Single edits to a minibinder against a Balneolaceae RES domain protein

The target is a RES domain-containing protein from Balneolaceae, and the sequence used here may be one domain of it.

Target sequence: MEVFRITKSSYSRDLNGEGARRHGGRWNAVGTPMLYTSEHESLAALEVLAHISLASAPDDLALVAIHIPNPGKPRIIRPEQLPDHWRSYPASDELAEMGTQWIQSQDSLLLKVPSVLIPSEWNILINPGHPDFDTIDIREVRPFQFDDRLRN

The site includes a helical stretch from target Gly19 to His23, the region from His51 to Pro58, a strand carrying Arg5 to Lys8, and loop residues Val30, Tyr89 and Pro90. The binder is a 90-residue minibinder that meets this surface mainly with its second and third helices.

Starting binder: GRREQLATLRRAIEQVRAIRRDPDATIEELTRVLQAARRVASESGSVEYYARTHQLAYRLDELGDPVEEIAAEAERVIEEFYPALRAAPQ

Structure prediction before any mutation:
């Protein structure tokens, strides 16, 4: 199984979920490490665009392809299981609590959640504290740059 | 309510100013200030200030932008947010 993340090239080897632990995210409370990835490279790119201005996008982004040899049985949260306003911005604390409880449960290495941006596609959340975390590896790191026509 | 939210922003302004004077200020210290401001934006329904504080935290924590640069921008954002919140309809 392969999943994708875009980050600064200097952090391309860091899979520990510490950024998310520090600031919190849609699916994790502050204090809970979580590694956010996407099932597609294009979804990973779109997810970065939701967080930054293209005018301020760094020139040193990298696409990280992560290989998961033993994904096990991912836990899946489907849109029907979510509160009506799960796509809201600002994000609901309820979603962060759900993801934090999943981390704490150690139920699975992976949690599949619908993307707020493209709900028919999946973001793949990885628990850095799961016993099988050490089995994942970086398959590829490539320079990534948004097309100049998107900058405005 | 609003009085507590304004007090939180005033404290956040003081904290970011202290961070800017401290050459040893950490990512964690600044992230906590941004988190406090972001929480006020969420509670008050201010999508603009939520987005701006969230983007600064992302640049700091995920992209590794320098604490000094993020702190300067955070001070400006929170200083704008305070009067905007005070003036907002209930």

Each variant makes one edit to the incumbent, the best design so far. All structures, and all verdicts on whether an edit helps, hurts or leaves binding alone, are computed rather than measured.

1. Asp61Asn ranks better than the start and becomes the incumbent. On binder helix 3, the aspartate lies against target Gly19, Arg22 and His23 and forms a salt bridge with Arg22. Asparagine keeps those neighbours and hydrogen-bonds to Arg22, while binder His54 gains a hydrogen bond to target His51. A neutral amide of similar size apparently serves this spot without needing the charge.

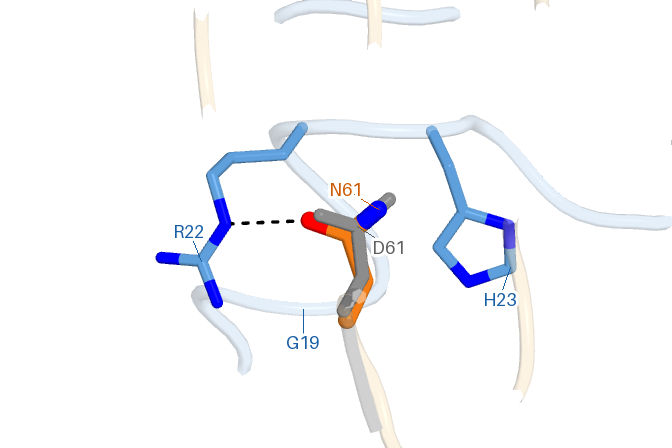
Asp61Asn beside target Gly19, Arg22 and His23, with the old side chain gray, the new one orange and target residues blue. The close-ups each come from a single predicted structure, whose polar contacts are dashed; only those that persist from model to model count as bonds in the text.

2. Gln55Glu is predicted to improve binding and is carried forward. The glutamine, also on helix 3, rests on target His51 and Ile52. Glutamate gives up the His51 contact, stays on Ile52 and adds a hydrogen bond to target Ser56. A carboxylate is a good acceptor for a serine hydroxyl, which may account for the gain.

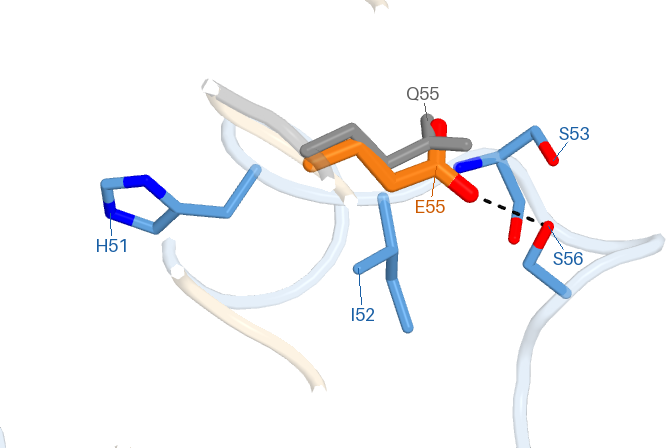
Gln55Glu with target His51, Ile52, Ser53 and Ser56.

3. With Glu55Tyr, the modelled interaction gets much weaker, so glutamate stays. Tyrosine still reaches target Ile52 and Ser56 and also touches His51. However, binder His54 loses its hydrogen bond to target His51, and binder Arg59 and Leu63 both come off target Ile52. The bulky ring seems to make its contacts at its neighbours' expense.

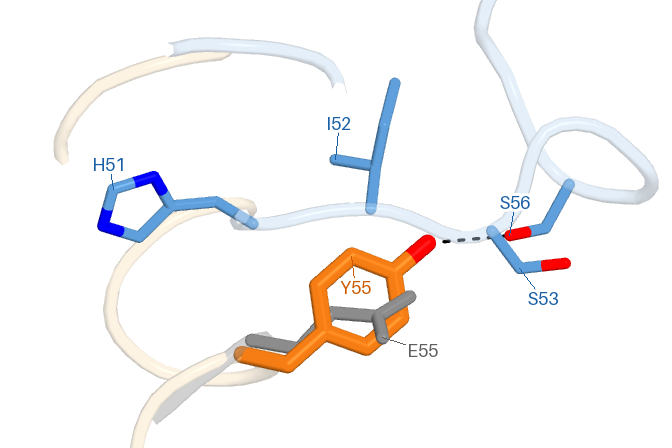
Glu55Tyr with target His51, Ile52, Ser53 and Ser56.

4. Asn61Trp is predicted to destabilize the complex and is dropped. Where asparagine touches target Gly19, Arg22 and His23, tryptophan keeps only Arg22, without the hydrogen bond. Binder Ile27, Glu28 and Thr31 also stop packing against that arginine, suggesting that the indole disturbs its seating. A new salt bridge from binder Glu28 to Arg22 and a backbone hydrogen bond between binder Leu63 and target Lys8 evidently do not compensate.

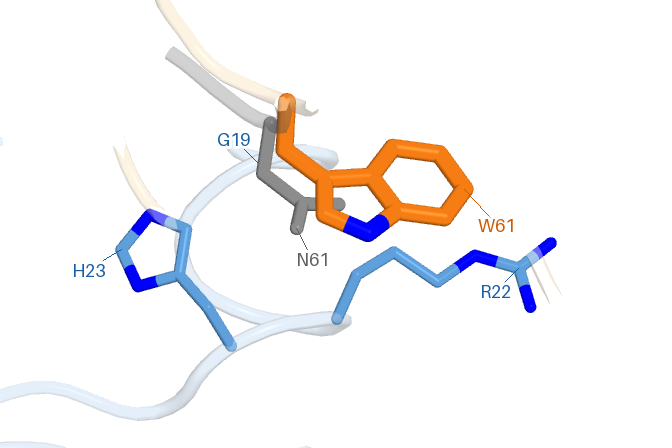
Asn61Trp next to target Gly19, Arg22 and His23.

5. Leu63Asp ranks far worse than the incumbent. In the loop after helix 3, the leucine covers target Ile52 and Pro58. Aspartate instead contacts target Lys8, with a backbone hydrogen bond, while binder Ser42 gains contact with target Pro90 and binder Thr31 loses target Arg22. Uncovering the hydrophobic patch is the likely cost, and leucine is retained.

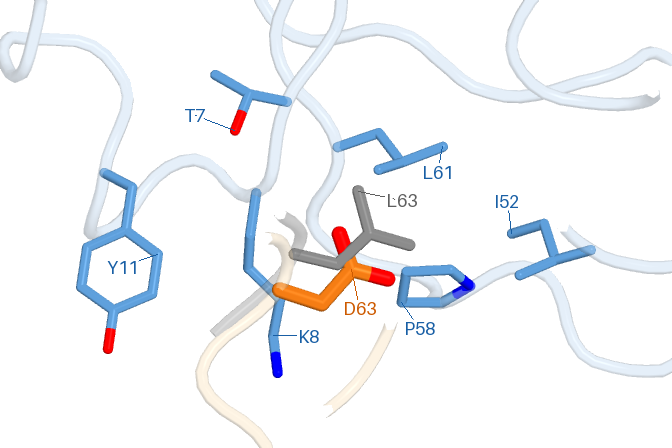
Leu63Asp among target residues including Lys8, Ile52 and Pro58.

6. The Tyr58Gly variant is far less likely to bind, by the model, and is set aside. The tyrosine extends from helix 3 onto target His51 and Ile52, and with glycine the binder cannot be placed reliably on the target. Losing the ring probably leaves a hole in the interface, and glycine may also loosen the helix.

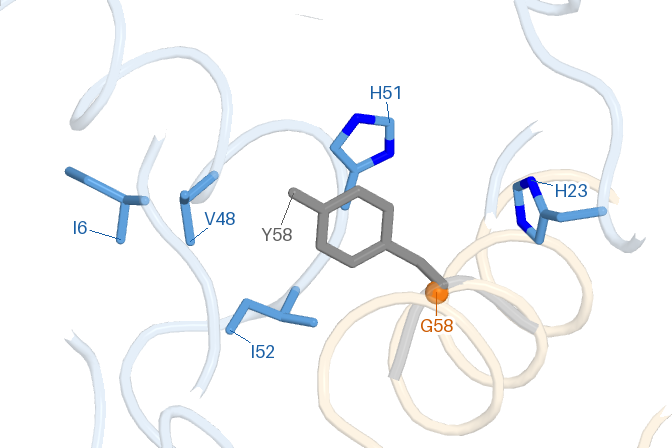
Tyr58Gly with target Ile6, His23, Val48, His51 and Ile52.

7. Tyr58His is predicted to impair binding severely, so tyrosine remains. Histidine touches the same target residues, His51 and Ile52, so the contacts do not explain the drop. A smaller, more polar ring may fill the space less well, which would also fit the glycine result.

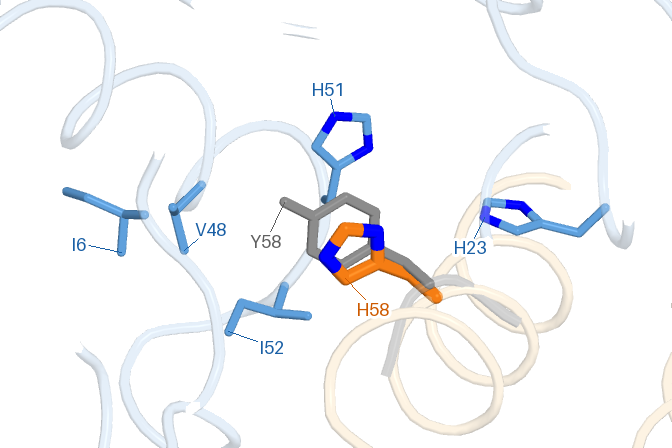
Tyr58His with target Ile6, His23, Val48, His51 and Ile52.

8. Glu55Leu ranks far worse, leaving the incumbent in place. No dependable model of the complex emerges, so there are no new contacts to inspect. Leucine could in principle lie against target Ile52, but it cannot replace glutamate's hydrogen bond to Ser56. Together with the tyrosine result, this suggests a need for polarity without much bulk.

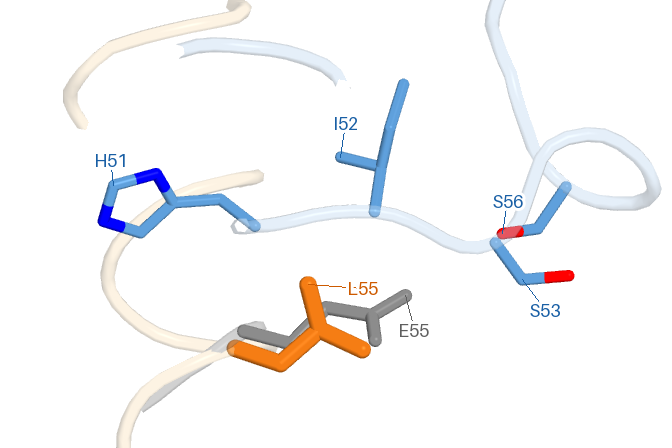
Glu55Leu near target His51, Ile52, Ser53 and Ser56.

9. Asp65Ala is predicted to stabilize the complex and joins the incumbent. This binder loop aspartate only grazes target Lys8, and alanine has no consistent contact with the target. The contacts offer no explanation, though an effect on the loop's own conformation is possible.

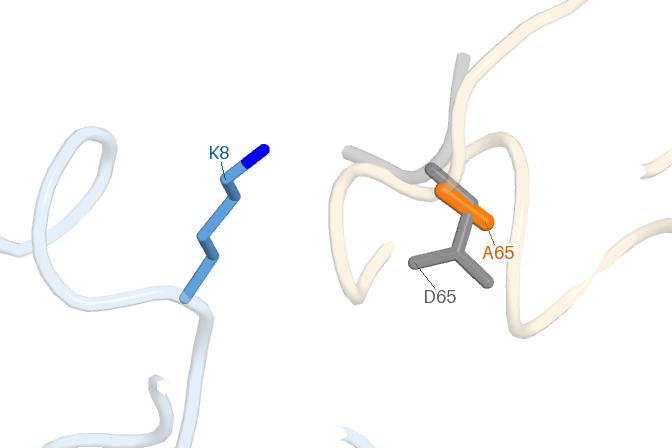
Asp65Ala and target Lys8.

10. Glu62Met makes the modelled interaction weaker and is not kept. At the end of helix 3, the glutamate forms a salt bridge with target Arg5 and hydrogen bonds to His23 and the Ala20 backbone. Methionine loses these, although it keeps a backbone hydrogen bond to target Thr7 and lies against Gly19 and Ala20. Binder Thr31, Val47 and Glu55 also lose contacts with target His23, Tyr89 and Ser53, respectively. This polar pocket appears to suit a carboxylate better than a thioether.

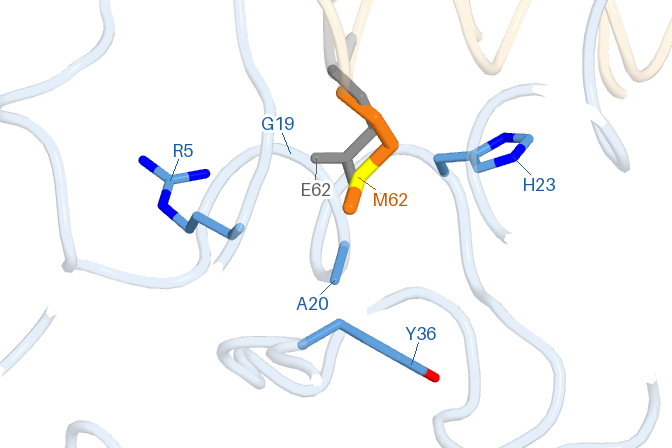
Glu62Met with target Arg5, Gly19, Ala20, His23 and Tyr36.

11. Gln35Val ranks far better and is carried forward. On helix 2, the glutamine touches target His23 and hydrogen-bonds to its backbone. Valine gives up that bond and nestles against both His23 and target Val30, while binder Asn61 loses a backbone hydrogen bond to target Arg22. Compact nonpolar packing here seems to be worth more than the lost bonds, perhaps because polar groups must shed water to make them.

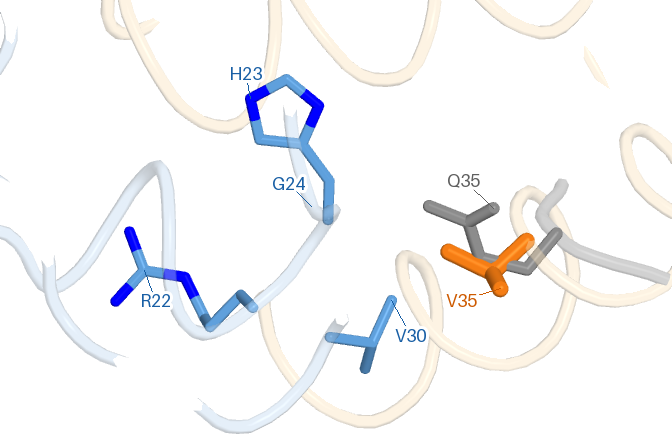
Gln35Val with target Arg22, His23, Gly24 and Val30.

12. Glu28Asp leaves predicted binding about the same, and the incumbent keeps glutamate. Either acid at this helix 2 position forms a salt bridge with target Arg21 and leans on Arg22. With the charge preserved, side-chain length appears to matter little.

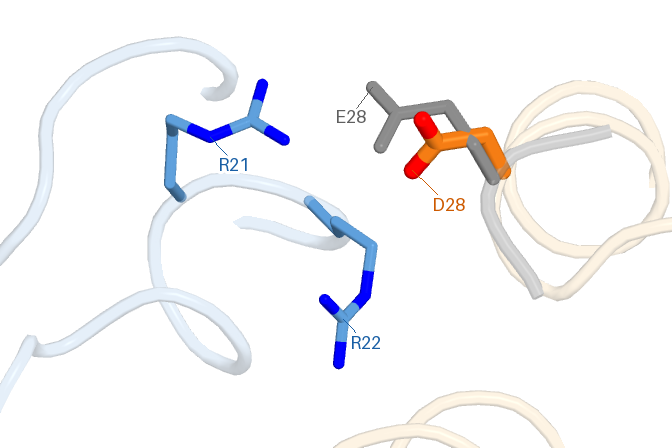
Glu28Asp beside target Arg21 and Arg22.

13. Gly64Val makes the design much less likely to bind, by the model, so glycine stays. This loop residue makes a backbone hydrogen bond to target Lys8, and the valine variant has no trustworthy bound arrangement. Glycine can adopt backbone angles that are unfavorable for a beta-branched residue, and the turn after helix 3 may depend on that.

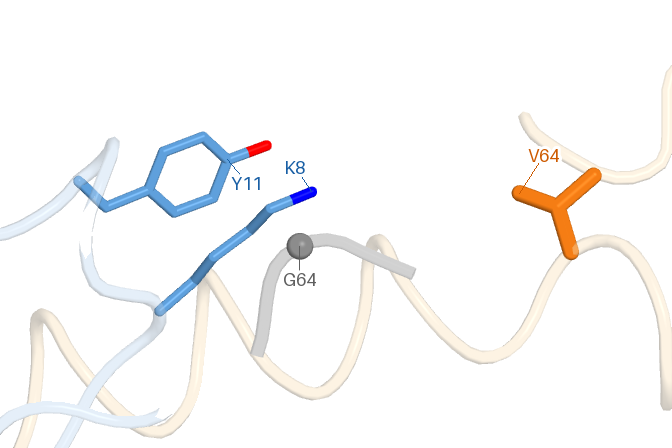
Gly64Val laid onto the incumbent's pose, with target Lys8 and Tyr11.

14. Ala57Ser ranks about level with the incumbent and is not adopted. The alanine on helix 3 sits against target His23. Serine keeps that contact and adds a hydrogen bond to it, but binder His54 loses its bond to target His51. The gain and loss may roughly cancel.

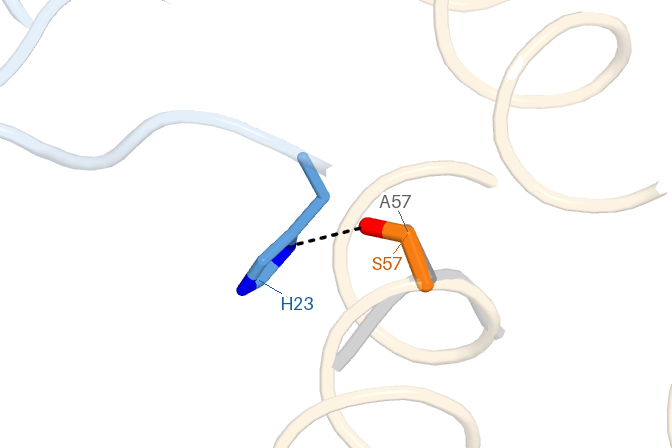
Ala57Ser and target His23.

15. With Glu55Ser, the modelled interaction is essentially unchanged, and glutamate is retained. Serine exchanges the contacts with target Ile52 and Ser56 for a hydrogen bond to the His51 backbone, and binder Leu63 picks up target Leu61. Negative charge therefore seems dispensable here when a small polar side chain finds another partner.

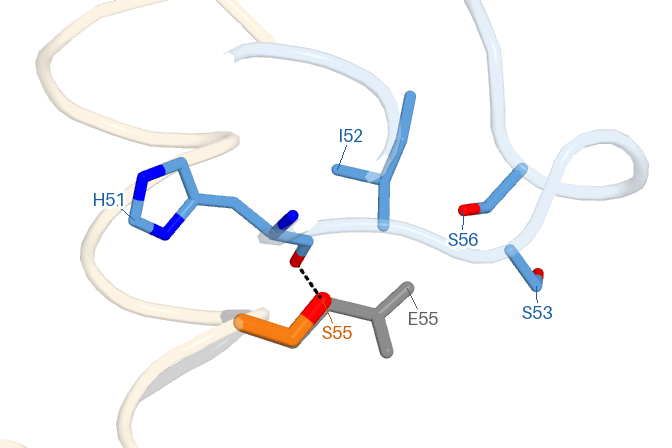
Glu55Ser with target His51, Ile52, Ser53 and Ser56.

The best design overall is variant 11, which carries Asp61Asn + Gln55Glu + Asp65Ala + Gln35Val. It ranks far better than the start, and its interface is predicted with confidence.

Final binder: GRREQLATLRRAIEQVRAIRRDPDATIEELTRVLVAARRVASESGSVEYYARTHELAYRLNELGAPVEEIAAEAERVIEEFYPALRAAPQ

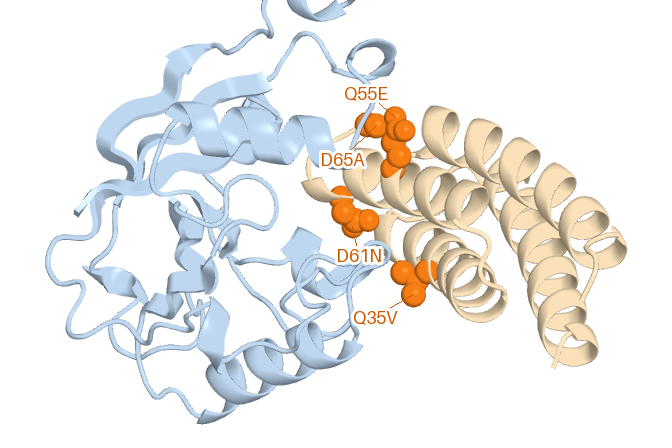
The final complex, with the target pale blue, the binder pale orange and the side chains that differ from the start as orange spheres.

Against this target, the predictions favor an interface carried by binder helix 3 and the loop after it. They call for a large aromatic ring at binder Tyr58, against target His23, His51 and Ile52, and a hydrophobe at binder Leu63, over target Ile52 and Pro58. They also favor a carboxylate at binder position 62 for target Arg5 and His23, a compact amide at 61 beside target Arg22, and glycine at 64. On helix 2, valine is strongly preferred to glutamine at 35, next to target Val30.

Binder position 55 does best with glutamate or serine, each with a hydrogen-bond partner, and alanine outranks aspartate at 65 for reasons that remain unclear. There is room for either acid at 28 and for alanine or serine at 57. The predictions argue against tyrosine or leucine at 55, tryptophan at 61, a smaller residue at 58, methionine at 62, an acid at 63 and valine at 64.